# Side-chain substitutions in a minibinder against the minor tail protein

Target, the minor tail protein: MTFHGKNEDPKPPRPLRRFEYKVFGNGVWHEVSAHEIYFYEAGRVGFWNDGENGERVLVLGTKAFQVRQVINQ

Starting minibinder: SNSGTVKVNWSKIKKGSTVNVRVPMRVRNKDGTVTRKTVTVKIRRYKGGPVRIRFPIDIDTPIIKPIAGGVLLITVVVD

All structures and outcomes described here are computational predictions, and none has been tested by experiment.

## Thr61Asp

Thr61Asp, in the binder's fifth strand, is predicted to be deleterious. Threonine rests against target Gln69, whereas the mutant cannot be placed reliably on the target. Aspartate is charged and suits strands poorly, and either property could be responsible.

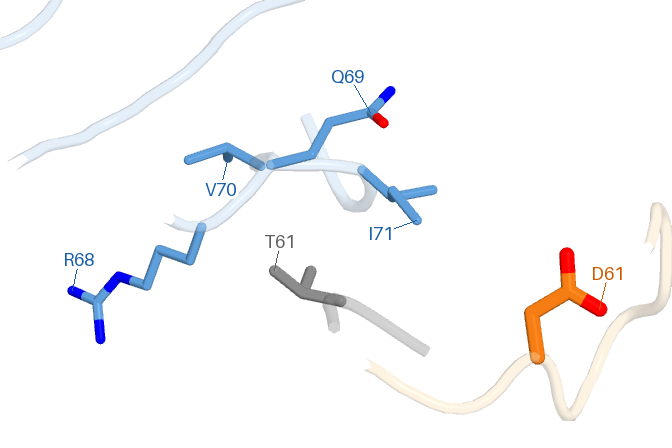
Thr61Asp overlaid on the earlier pose, with the old side chain gray, the new one orange and target residues Arg68 to Ile71 blue. In every panel, a dashed line is a polar contact in that particular model; only those that persist from model to model count as bonds in the text.

## Val51Phe and Ile59Trp

With Val51Phe in the fourth strand and Ile59Trp in a loop, predicted binding is weaker. Binder Val51 packs against target Phe39 and pairs with its backbone, while Ile59 only grazes target Ile71. The mutant has no dependable binding mode, perhaps because of the added bulk, but neither substitution can be blamed individually.

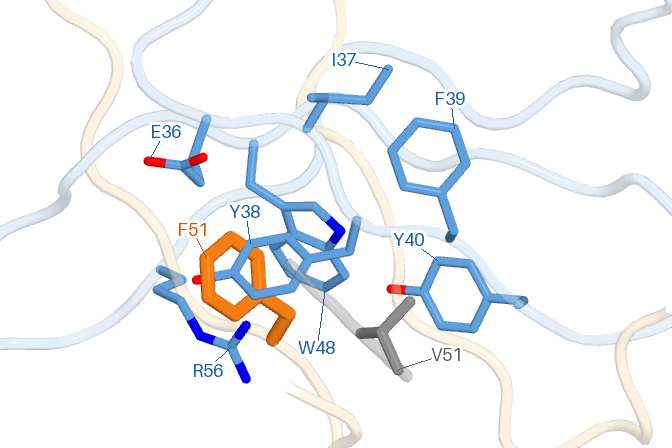
Val51Phe overlaid on the earlier pose, beside target Tyr38, Phe39 and Tyr40.

## Pro66Phe

Pro66Phe, in the fifth strand, is predicted to be neutral. Phenylalanine keeps proline's contacts with target Phe39 and Gly43, reaches Val45 and Ala64, and adds a backbone hydrogen bond to Phe65. Binder Val51 and Leu72 lose their packing against target Phe39, however, which may cancel the gain.

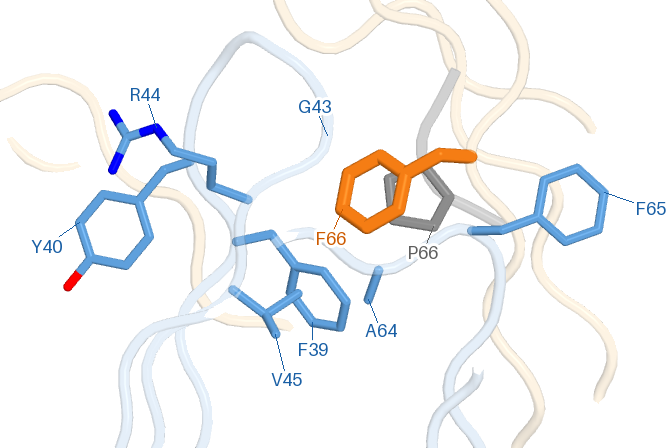
Pro66Phe among target Phe39, Gly43, Val45, Ala64 and Phe65.

## Asp60Gly

Predicted binding is essentially unchanged by Asp60Gly in the fifth strand. Both residues merely brush target Ile71, suggesting that the carboxylate contributes little. Binder Pro62 gains a contact with target Gln69 without evident benefit, and the starting sequence remains the working design.

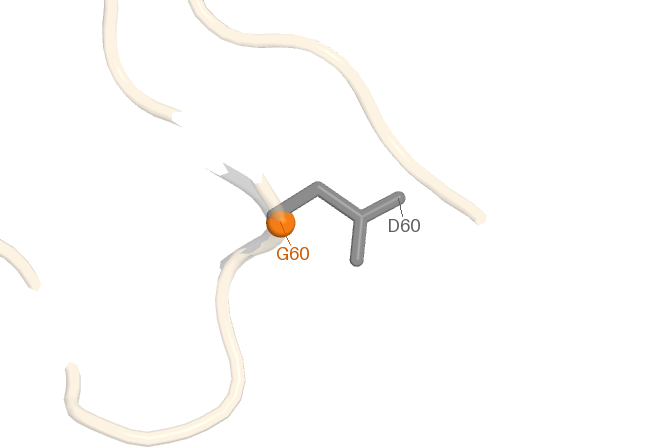
Asp60Gly, with no target residue near enough to draw.

## Ile57Lys

The loop substitution Ile57Lys is predicted to be beneficial and enters the working design. Neither residue holds a steady contact with the target, but binder Pro62 now packs against target Gln69 and hydrogen-bonds to its backbone. The effect seems indirect: a polar residue may favor a loop shape that helps the next strand pair.

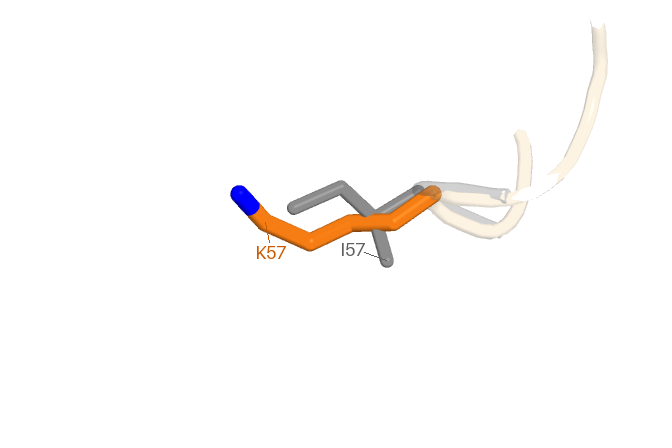
Ile57Lys, with no target residue within drawing range.

## Gly69Asp

Predicted binding is stronger with Gly69Asp, which is also kept. Glycine at this loop position has no lasting partner, whereas aspartate hydrogen-bonds to the backbone of target Ala42. A short carboxylate is a good acceptor for a backbone amide, and this apparently outweighs the lost contact between binder Pro66 and target Phe39.

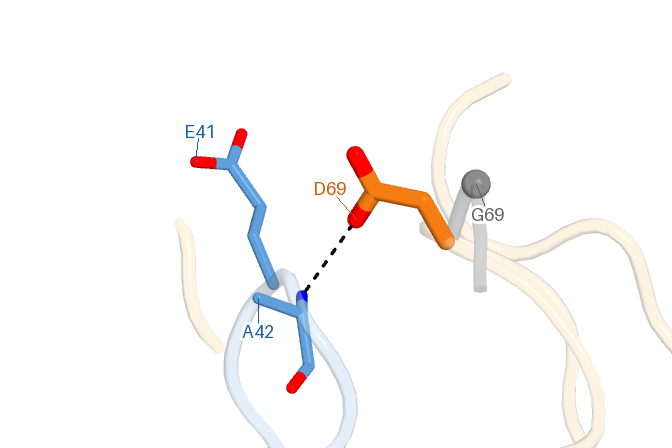
Gly69Asp beside target Glu41 and Ala42.

## Gly48Asp

Gly48Asp, in another loop, is predicted to be beneficial. Where glycine makes no stable contact, aspartate lies against target His4 and hydrogen-bonds to both its side chain and its backbone. Binder Pro50 also meets this histidine, so the loop probably gains an anchor near the target's N terminus. Asp48 joins the working design.

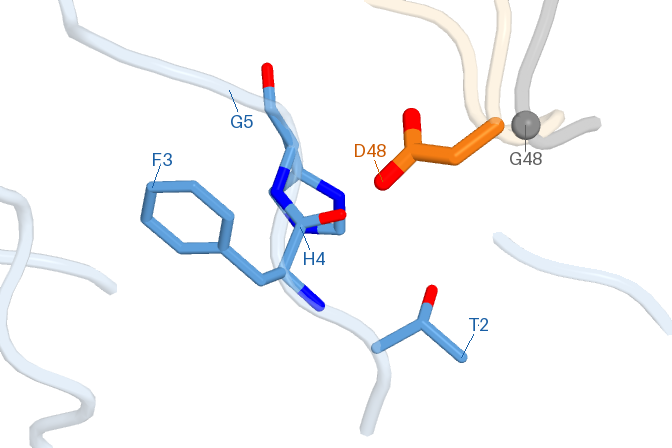
Gly48Asp with target Thr2, Phe3, His4 and Gly5.

## Arg54Lys

Arg54Lys, in the fourth strand, makes little difference to predicted binding and is not adopted. Arginine forms a salt bridge with target Glu36 but also lies near target Arg14 and Arg17. Lysine engages none of them steadily, so attraction and repulsion may disappear together.

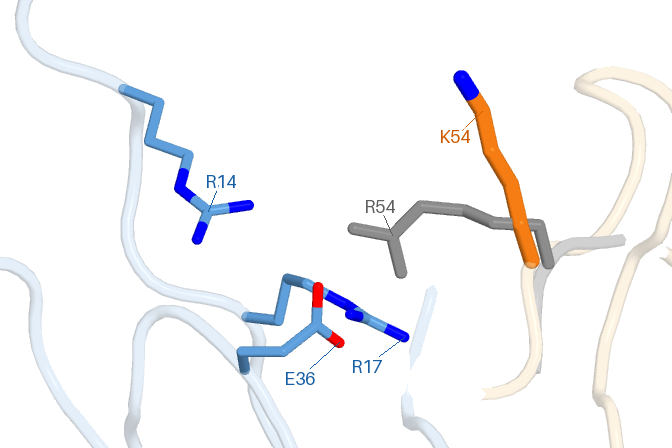
Arg54Lys near target Arg14, Arg17 and Glu36.

## Pro50Ile

Predicted binding is far weaker with Pro50Ile in the fourth strand. Proline nestles against target His4 and Tyr40, while the mutant has no well-defined position on the target. Proline's compact ring often packs well on aromatic rings, and a branched side chain may fit poorly here.

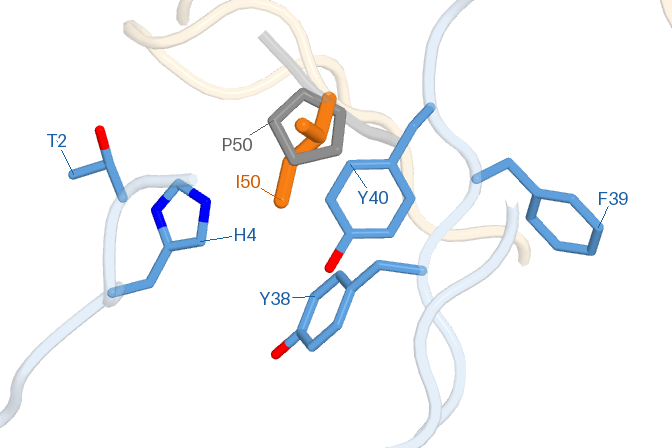
Pro50Ile with target His4, Tyr38 and Tyr40.

## Pro50Ala and Arg54Ser

Together, Pro50Ala and Arg54Ser are predicted to be deleterious. Alanine touches target Tyr38 and Tyr40 but gives up His4. Serine has no steady partner, and binder Arg52 takes over the salt bridge to target Glu36, close to the like charge of target Arg14. This mutant alone cannot apportion the loss.

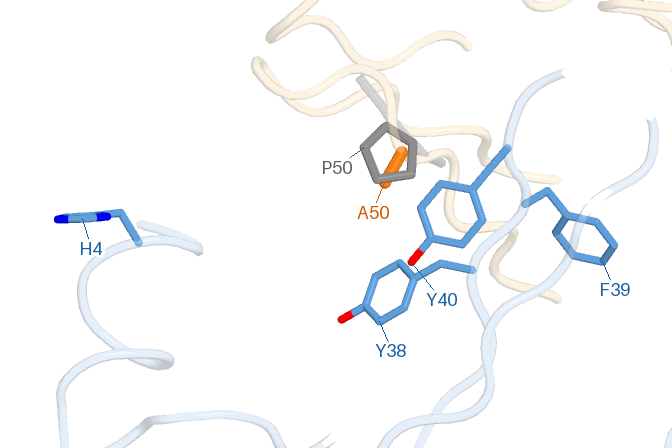
Pro50Ala beside target His4, Tyr38, Phe39 and Tyr40.

## Arg54Asp

The charge reversal Arg54Asp is predicted to be neutral, and arginine stays. Aspartate removes the repulsion from target Arg14 and Arg17 but turns the salt bridge with target Glu36 into a meeting of like charges. This mixed patch seems to offer neither charge a net advantage.

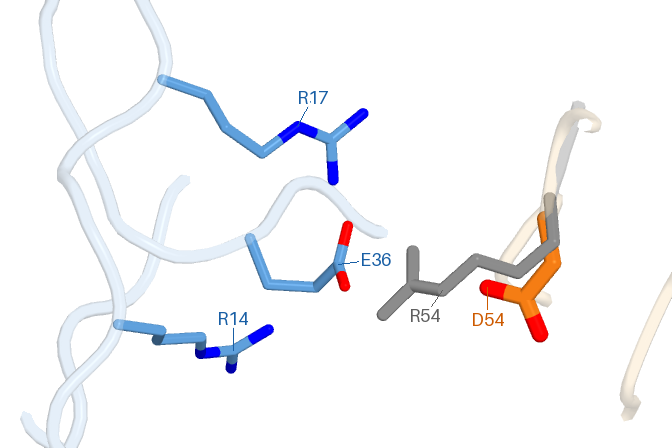
Arg54Asp near target Arg14, Arg17 and Glu36.

## Pro66Lys

Pro66Lys weakens predicted binding. In the working design, proline contacts target Gly43 and Ala64. Lysine loses Ala64, although it gains a backbone hydrogen bond to target Phe65. Elsewhere, binder Arg45 forms a salt bridge with target Glu41 and binder Lys65 touches target Phe65, yet these do not compensate. Since phenylalanine is tolerated, the position probably prefers nonpolar packing.

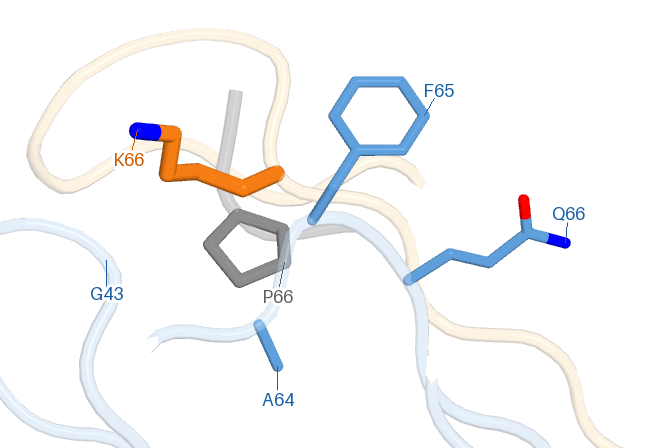
Pro66Lys with target Gly43, Ala64, Phe65 and Gln66.

## Asp69Gln

Asp69Gln is predicted to be deleterious. Glutamine retains the bond to the backbone of target Ala42 and adds packing and a hydrogen bond with target Glu41, while binder Asp48 loses its bond to the side chain of target His4. That distant loss may matter, as the local contacts do not explain the result.

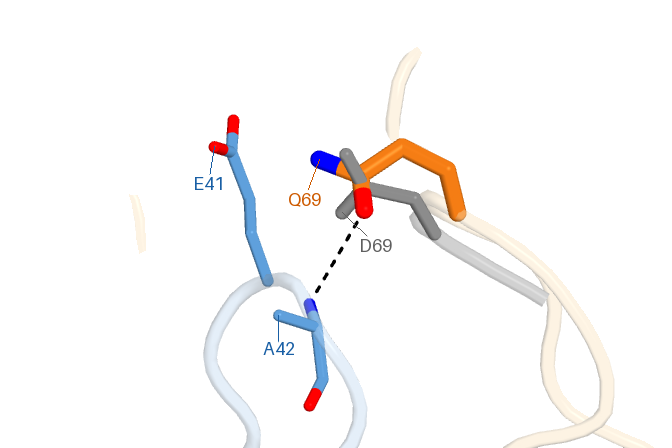
Asp69Gln beside target Glu41 and Ala42.

## Pro50Ala

On its own, Pro50Ala gives weaker predicted binding. Alanine again keeps target Tyr40 and trades His4 for Tyr38, so the earlier double mutant can be explained without Arg54Ser. With both a smaller and a larger replacement disfavored, proline's shape or backbone rigidity is probably what counts.

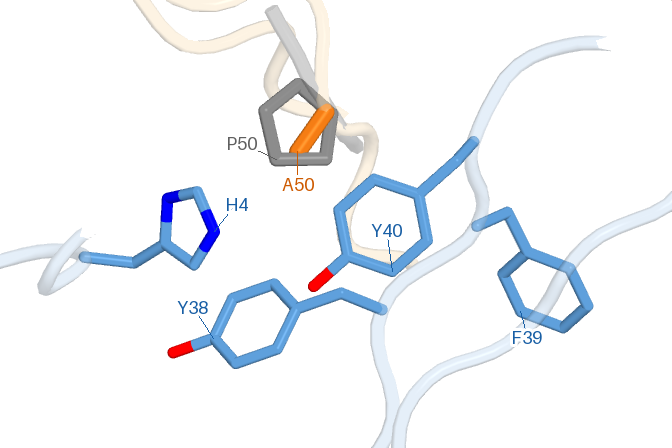
Pro50Ala with target His4, Tyr38, Phe39 and Tyr40.

## Tyr46Asn and Ile59Trp

Combining Tyr46Asn in the third strand with Ile59Trp is predicted to be deleterious. Asparagine still touches target Tyr38, but tryptophan finds no steady contact to replace isoleucine's slight one with target Ile71. Target His4 also loses a hydrogen bond from binder Asp48 and packing from Pro50. That loosened anchor may explain the outcome, though the substitutions cannot be separated.

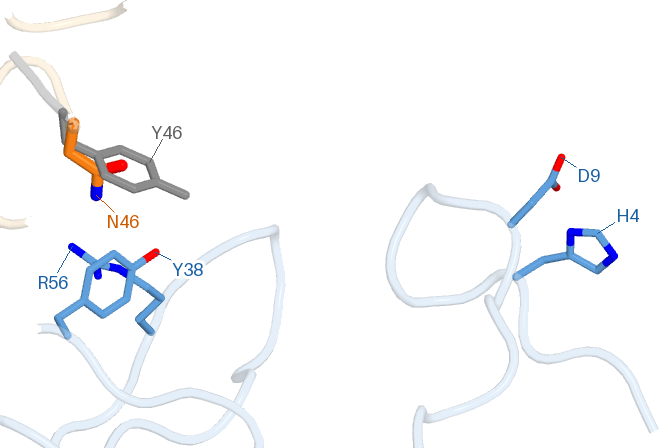
Tyr46Asn among target His4, Asp9, Tyr38 and Arg56.

## Val51Arg

Val51Arg is predicted to be strongly deleterious. Valine pairs with the backbone of target Phe39, and with arginine no credible complex emerges. A long, charged side chain plausibly disrupts this pairing. The earlier Val51Phe double mutant is also consistent with a need for a compact residue.

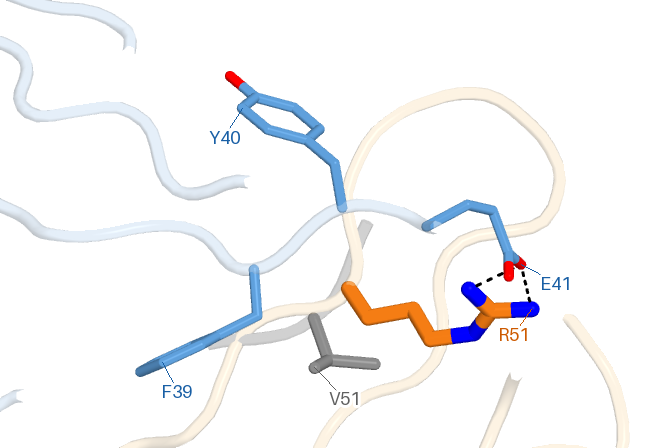
Val51Arg beside target Phe39, Tyr40 and Glu41.

## Pro62Val

Pro62Val, in the fifth strand, strengthens predicted binding and is carried forward. Valine preserves proline's backbone hydrogen bond with target Gln69 and its packing against Gln69 and Ile71. The gains lie in the preceding loop, where binder Lys57 and Ile59 form backbone hydrogen bonds to target Asn72, and Ile59 settles against target Ile71. Valine's preference for extended structure may let the chains stay together over a longer stretch.

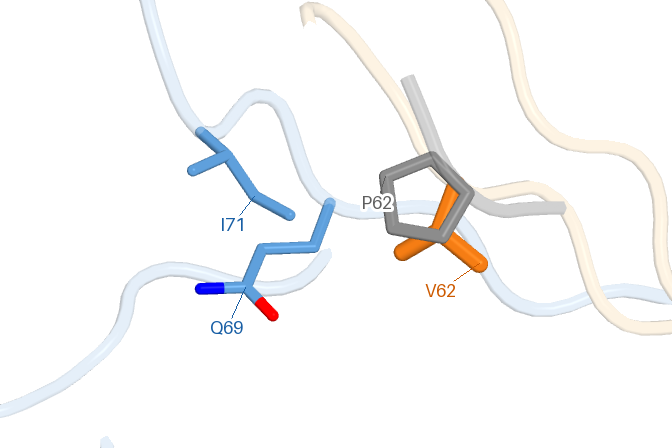
Pro62Val with target Gln69 and Ile71.

## Phe55Tyr and Asp60Lys

The pair Phe55Tyr and Asp60Lys is predicted to be beneficial, and both enter the working design. In the loop, tyrosine keeps phenylalanine's packing against target Ile71 and adds hydrogen bonds to target Arg17 and Gln69. Lysine, like aspartate, pairs with the backbone of target Ile71 and Asn72. Binder Arg44, Tyr46 and Asp48 give up interactions with target Glu8, Asp9 and His4, respectively. The new hydroxyl is a plausible source of the gain, but neither substitution is tested alone.

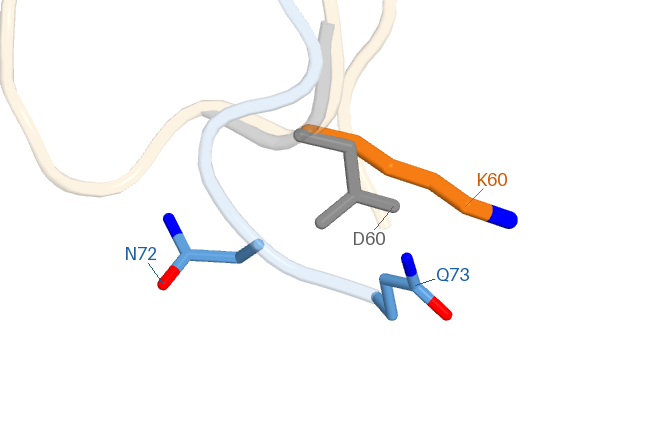
Asp60Lys beside target Asn72 and Gln73.

## Lys57Gln

Lys57Gln leaves predicted binding about the same, so lysine is retained. The backbone hydrogen bond to target Asn72 persists, while binder Arg44 regains a salt bridge with target Glu8 and Asp48 bonds to the backbone of target His4. Lysine's advantage over isoleucine therefore seems to reflect polarity more than charge.

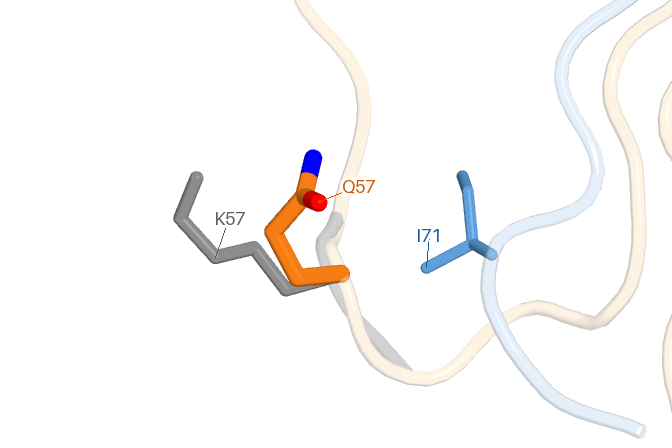
Lys57Gln near target Ile71.

## The final design and what the target favors

The best design carries Gly48Asp, Phe55Tyr, Ile57Lys, Asp60Lys, Pro62Val and Gly69Asp. Its interface is modelled with confidence, and its predicted binding is far stronger than that of the starting design.

Final sequence: SNSGTVKVNWSKIKKGSTVNVRVPMRVRNKDGTVTRKTVTVKIRRYKDGPVRIRYPKDIKTVIIKPIADGVLLITVVVD

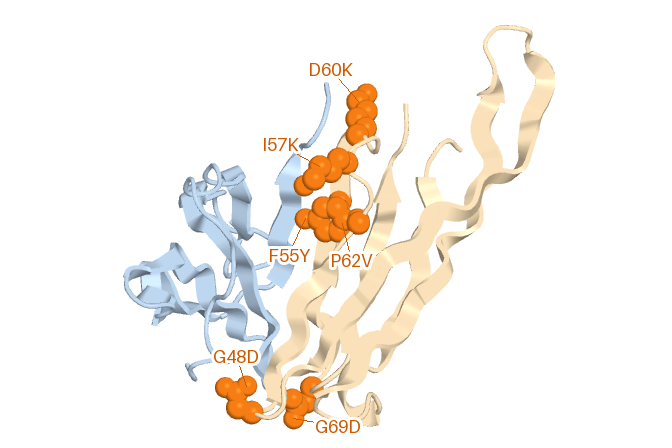
The final complex, with the target pale blue, the binder pale orange and the substituted side chains as orange spheres.

The predictions favor a binder that pairs backbones with two stretches of the target, at Phe39 and from Val67 to Asn72. Compact, strand-forming valines suit binder positions 51 and 62, while nonpolar Ile53, Ile64 and Leu72 cover target Phe39. Proline is preferred at binder position 50, against target Tyr40, and a nonpolar residue at 66.

Around this core, the binder's loops fare best with aspartates at 48 and 69, near target His4 and Ala42, and a polar residue at 57. Tyr55 is favored in combination with Lys60, and the charge at 54 matters little. The predictions argue against replacing Pro50, placing bulky or charged residues at 51, and using aspartate at 61, lysine at 66 or glutamine at 69. Tryptophan at 59 and asparagine at 46 are suspect, although both appear only in double mutants.